Scientist: The target is the aminoacrylate peracid reductase RutC from Burkholderiaceae, possibly just one domain of it. Its site spans helices and neighbouring loops.

The target sequence is MDSEISNLSGACADAAGNVKAIKTGLPESPTQLFEWAVLGNGMLYTAQIPIGPDGAVVAGGIEEQARQVFENLQQTLAAAGASSRDVAQILIYVMDRAWLPAVNAVYRQHFSAPFPNRASVVVAGLAREEMLIEIVAYACPVLQAHERLRA

The starting design, a 70-residue minibinder, is GKEPTPEELEERRNMNAAVVEYFAAKKEYELRKKAAKDSPKEKAEMEKKKAEMEAAKKKLDEAIEKNKRQ

Predicted complex (target, then binder):
Amino acid sequence: MDSEISNLSGACADAAGNVKAIKTGLPESPTQLFEWAVLGNGMLYTAQIPIGPDGAVVAGGIEEQARQVFENLQQTLAAAGASSRDVAQILIYVMDRAWLPAVNAVYRQHFSAPFPNRASVVVAGLAREEMLIEIVAYACPVLQAHERLRA
Amino acid sequence: GKEPTPEELEERRNMNAAVVEYFAAKKEYELRKKAAKDSPKEKAEMEKKKAEMEAAKKKLDEAIEKNKRQ
């Protein structure tokens, strides 16, 4: 009954139906259980954490981590044929309410009116103990809709 | 809705290409910077990659300016 499906572990990752992984250029490990970004039904789904190119959480406080998180988002958006203009919603999770002004200072370097919808949430913890911030973003990549006409 | 013009789409493509180039150069520079921390032999290569990153950043800044307000 399921013999052909049971052999899909590697091929299934490459052949997911309506959901396609985006190669972002962010560091990956062979054991990670997630994609940095996927496209499904014209929407980009992504989560970003403050890792540098070696995959480690960057040193420094909230200012350095926010800068890195939003740079990682910018890289991911570009890889998906999108820019900050295409972000429909962003969720910002921080370990301390007092850090939101520093996050906002970085945020306004990446977004201008019309702004995405946004929620900011203070959380009790994030996946790595060093993390002070994580973001989730949803975007509608305009270049993905038009790239078919060029190719 | 509002559809972007062909000219706006081309400007976005140019900006996206500049973003990709900049982050590739930045990644290379940062990895070489880490390798050069205790290695004088790596310092020259780090400086070369820094210059490449700075050139890519200039291209990106120009693309951003062209995309500003249209």

Colleague: The binder's first helix lies along the site, from the target's H146 past A78 to P53. Every structure and binding effect here is a computed estimate, not a measurement.

Scientist: How does the binder substitution K57D look for binding?

Colleague: Poor; predicted binding deteriorates. K57, on the second helix, has no stable contact with the target, and the variant cannot be placed reliably, so contacts don't explain the loss.

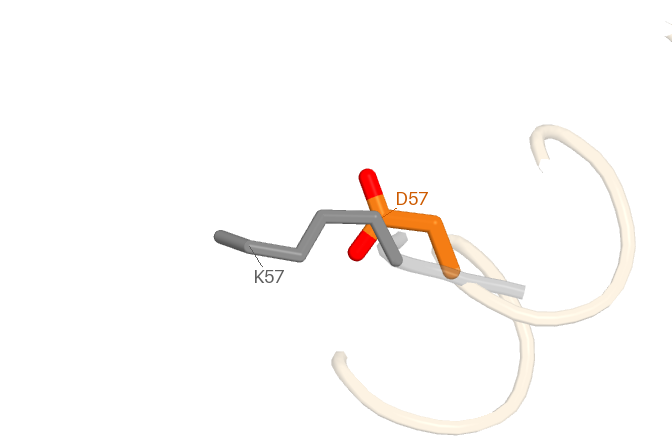
K57D, with no target residue near enough to draw; close-ups show old side chains gray, new ones orange and target residues blue. Throughout, dashed lines are the polar contacts of just the one model drawn; the text counts only contacts that most of the models share.

Scientist: Is R12H+V19A a gain or a loss?

Colleague: A predicted loss, with an uncertain pose. On the first helix, R12 forms a salt bridge with the target's D86, and V19 rests against its Q74 and A78. Histidine is mostly uncharged and alanine is smaller, so either could be responsible.

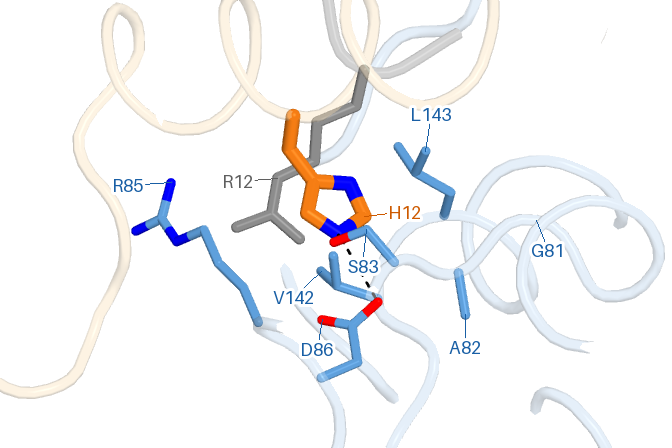
R12H near target residues R85, D86, V142 and L143.

Scientist: Stronger or weaker with E30R+K34R?

Colleague: Weaker, as modelled. Further along that helix, E30 lies against the target's P53 and K34 pairs with its D54. Arginine could keep that pairing in principle, but no dependable arrangement emerges to explain the result.

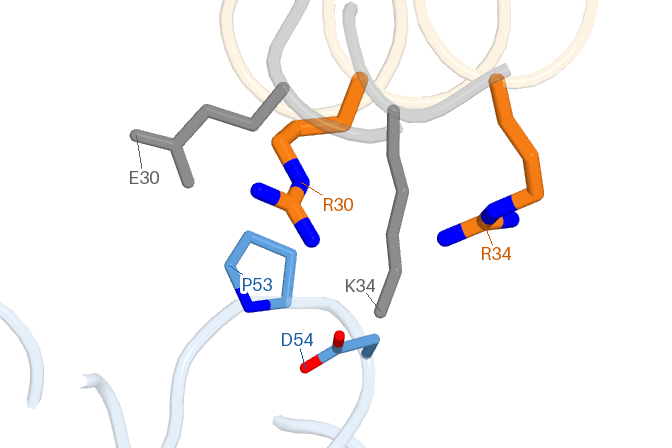
E30R and K34R by the target's P53 and D54.

Scientist: How does L9R+K27Y look?

Colleague: Poor; binding is expected to decline, and the placement is unclear. L9 leans on the target's H146, and K27 on its P53. Charge at the former or bulk at the latter may fit badly.

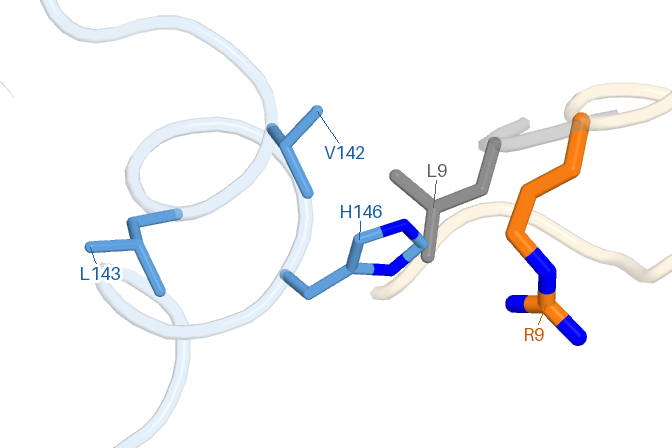
L9R beside the target's V142, L143 and H146.

Scientist: Would you call M15Y a gain or a loss?

Colleague: A large predicted gain, making it the best design so far. M15, on the first helix, only grazes the target's S83, whereas tyrosine hydrogen bonds to its Q74. The rigid ring and hydroxyl plausibly anchor the helix. The binder's K34 also settles against D54, and its I64 against R85. Subsequent steps build on this variant.

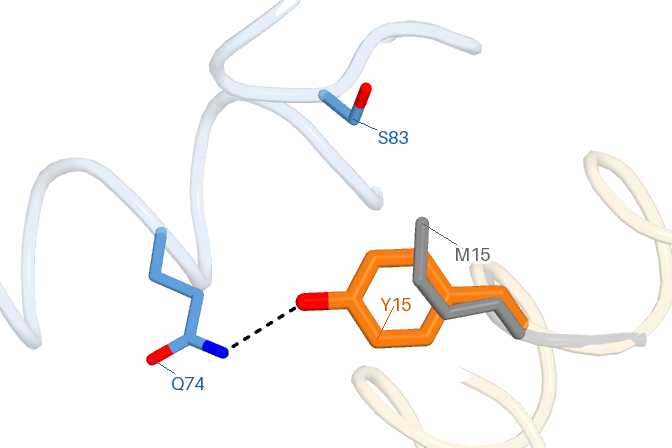
M15Y with target residues Q74 and S83.

Scientist: Is V19F+F23V stronger or weaker?

Colleague: Much weaker in the prediction, with no trustworthy pose. V19 sits against the target's Q74 and A78, while F23 covers its E71, Q74 and Q75. Swapping large and small side chains may crowd one spot and hollow out the other.

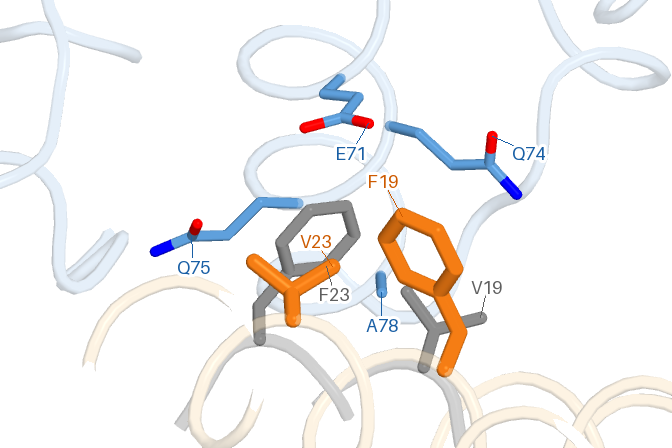
V19F and F23V facing the target's E71, Q74, Q75 and A78.

Scientist: How does V20M+F23S look?

Colleague: Very poor; modelled binding falls sharply and the pose is unresolved. V20 touches the target's A78, where methionine may be too long, and serine cannot cover the surface F23 does. Their effects can't be separated.

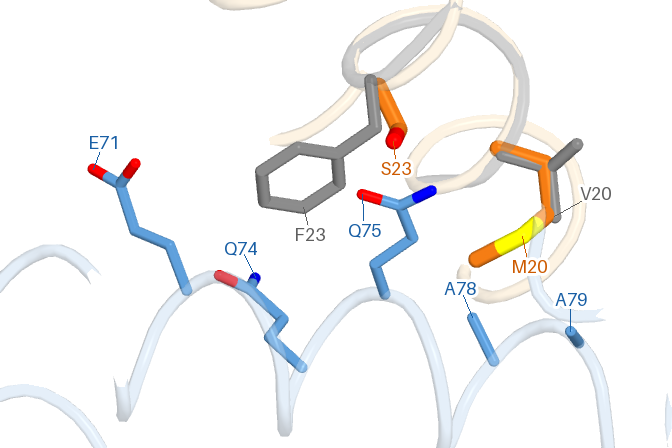
V20M and F23S, laid onto the earlier design's pose, near the target's E71, Q74, Q75 and A78.

Scientist: And F23M+K27H, gain or loss?

Colleague: A large predicted loss, again without a reliable placement. Methionine keeps position 23 hydrophobic but lacks the flat ring, which may matter. Histidine could also disturb the contact K27 makes with the target's P53.

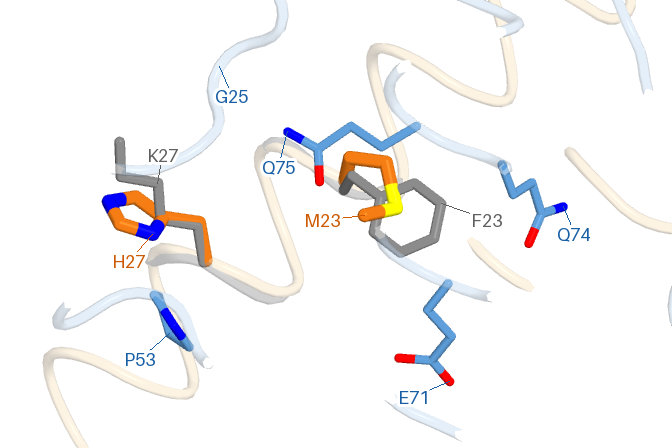
F23M and K27H, laid onto the earlier design's pose, near the target's P53, E71, Q74 and Q75.

Scientist: Stronger or weaker for N16P?

Colleague: Far weaker, as computed, and the pose is doubtful. The binder's N16 hydrogen bonds to the target's backbone at A78 and A82. Proline lacks that side-chain amide and tends to distort helices.

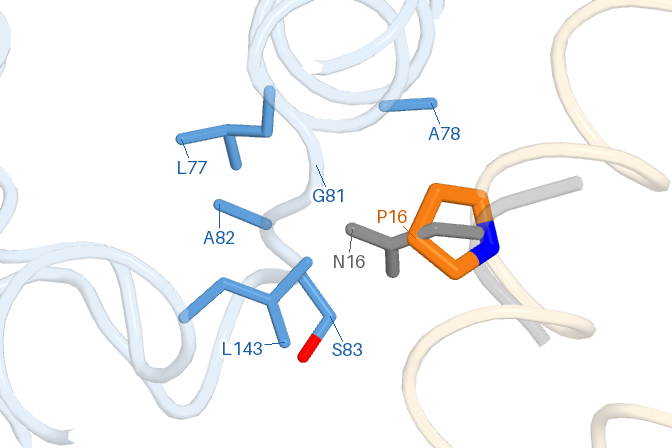
N16P beside target residues A78, G81 and A82.

Scientist: How does N16V look?

Colleague: Very poor; predicted binding drops steeply, with no settled pose. Valine is near asparagine in size and less disruptive than proline, yet its side chain cannot hydrogen bond either. That suggests the amide itself matters.

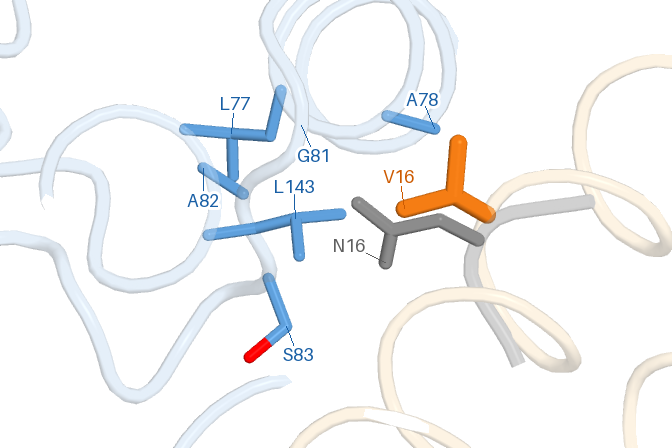
N16V beside target residues A78, G81 and A82.

Scientist: Is K26R a gain or a loss?

Colleague: Seemingly neither; a predicted wash, so lysine stays. Both side chains reach from the first helix to form a salt bridge with the target's E71, and either positive group appears to serve.

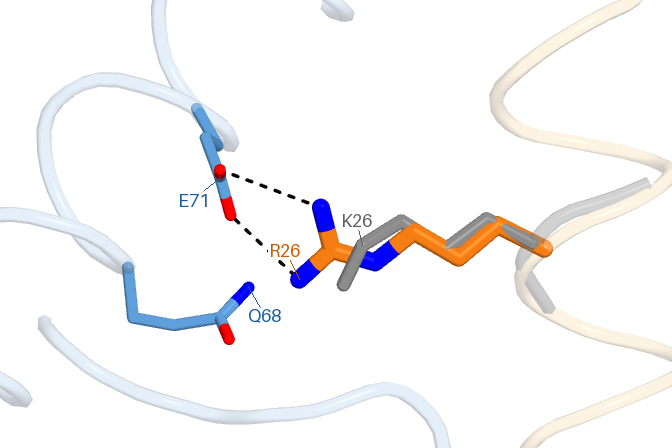
K26R with the target's Q68 and E71.

Scientist: Is F23Q stronger or weaker?

Colleague: Much weaker, by prediction, with an uncertain placement. This step isolates position 23. The target's E71, Q74 and Q75 are polar, but their side chains contain carbon stretches that a ring can lie on. Flexible, polar glutamine probably covers them poorly.

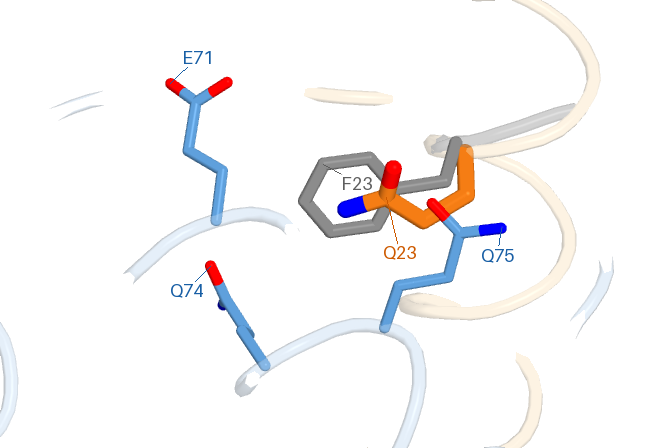
F23Q, laid onto the earlier design's pose, by the target's E71, Q74 and Q75.

Scientist: How does F23Y+I64E look?

Colleague: Poor; computed binding deteriorates. Tyrosine keeps the ring's contacts and adds a hydrogen bond to the target's Q74. On the second helix, E64 touches the target's R85 as isoleucine did, and adds a salt bridge. The contacts don't explain the decline, though polar groups must shed water to pair up, which can outweigh the benefit.

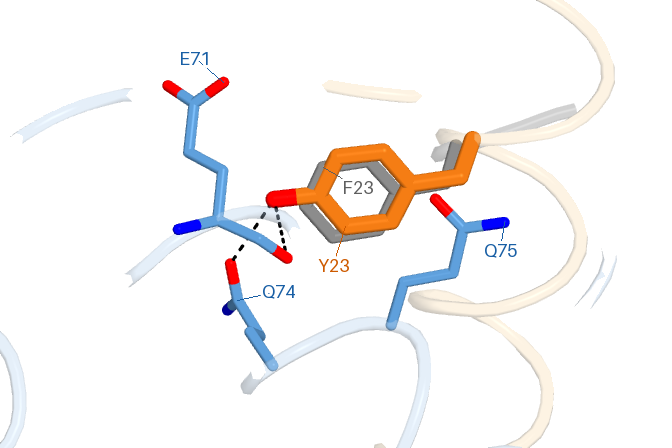
F23Y against the target's E71, Q74 and Q75.

Scientist: Gain or loss with E30L+I64D?

Colleague: A predicted loss. L30 meets the target's P53 as glutamate did. D64 keeps the contact with its R85 and adds a salt bridge, while the binder's R13 gains one with E147. Again the contacts give no explanation. An acid at 64 may be unhelpful, but it never appears alone.

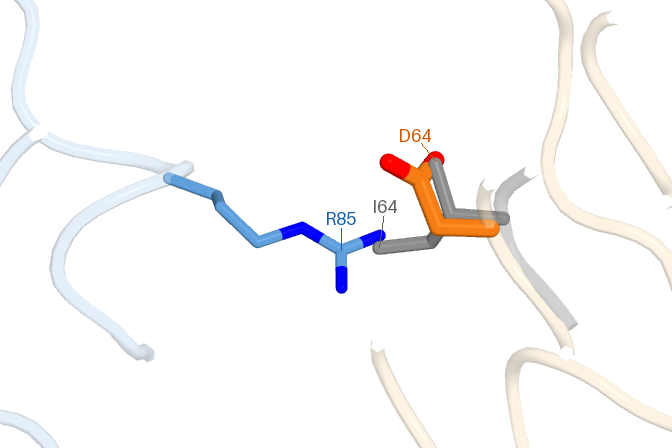
I64D next to the target's R85.

Scientist: Stronger or weaker for F23P+K26R?

Colleague: Far weaker, as modelled, with no dependable pose. K26R alone is neutral, so proline is the likely cause: it removes the ring lying on the target's E71, Q74 and Q75 and may kink the helix.

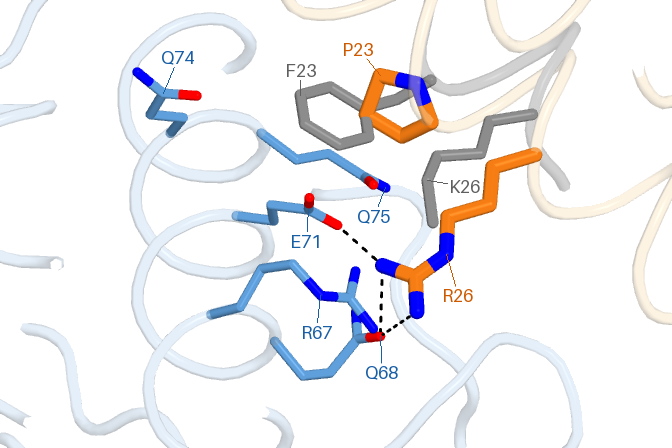
F23P and K26R near the target's Q68, E71, Q74 and Q75.

Scientist: How does E3P+R12I look?

Colleague: Poor; expected binding declines. E3, in the binder's opening loop, just brushes the target's H146, and proline makes no lasting contact. I12 still meets the target's V142 and L143 but loses the salt bridge to D86. That may be the cost, consistent with R12H, though neither substitution is isolated.

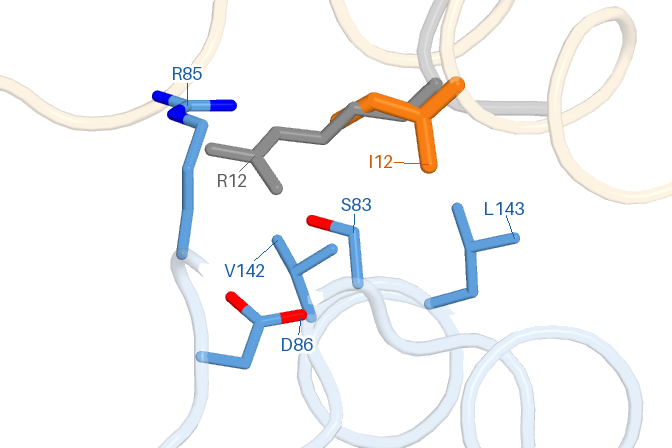
R12I among target residues R85, D86, V142 and L143.

Scientist: Is K34M+K57D a gain or a loss?

Colleague: A predicted gain, and the new best design so far. M34 gives up the salt bridge to the target's D54 but lies against both P53 and D54. Unlike K57, D57 engages the target's R85, through a salt bridge and a backbone hydrogen bond.

Elsewhere, the binder's E3 gains a hydrogen bond to H146, N16 meets G81 and L60 meets R85, while K27 leaves P53, L31 leaves D54 and I64 leaves R85. K57D alone scores as a setback in the starting design, so its effect may depend on Y15 or M34, and neither new substitution can take sole credit.

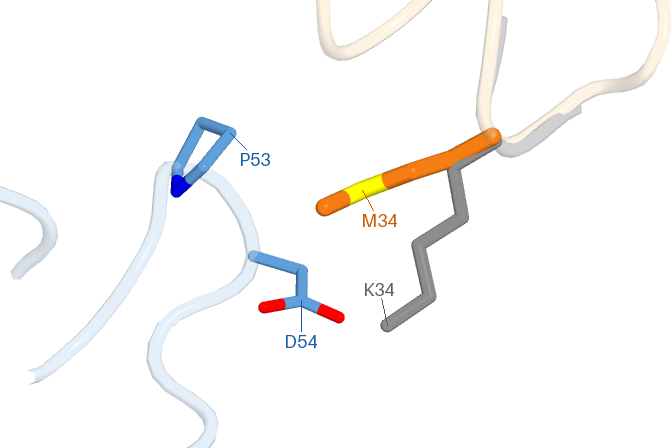
K34M against the target's P53 and D54.

Scientist: Which design is best overall?

Colleague: M15Y+K34M+K57D, predicted to bind far better than the start, with a confidently modelled interface.

Its sequence is GKEPTPEELEERRNYNAAVVEYFAAKKEYELRKMAAKDSPKEKAEMEKKKAEMEAADKKLDEAIEKNKRQ

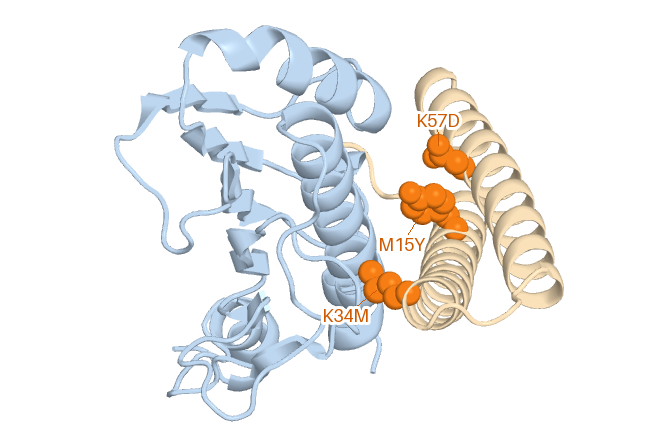
The final complex, with the target pale blue, the binder pale orange and side chains that differ from the start as orange spheres.

Scientist: So what does this target want from a binder?

Colleague: The predictions favor a helix with tyrosine at 15 hydrogen bonding to the target's Q74, asparagine at 16 bonding to its backbone at A78, and phenylalanine at 23 covering E71, Q74 and Q75. Lysine or arginine at 26 suits the target's E71.

With support only from combined substitutions, they also favor arginine at 12 for the target's D86, compact valine at 19 against A78, and methionine at 34 by P53 and D54 together with aspartate at 57 facing R85.

They argue against losing the amide at 16 or the ring at 23, and against proline at either. Extra polar contacts are no guarantee: both variants with an acid at 64 gain a salt bridge yet are predicted to bind less well.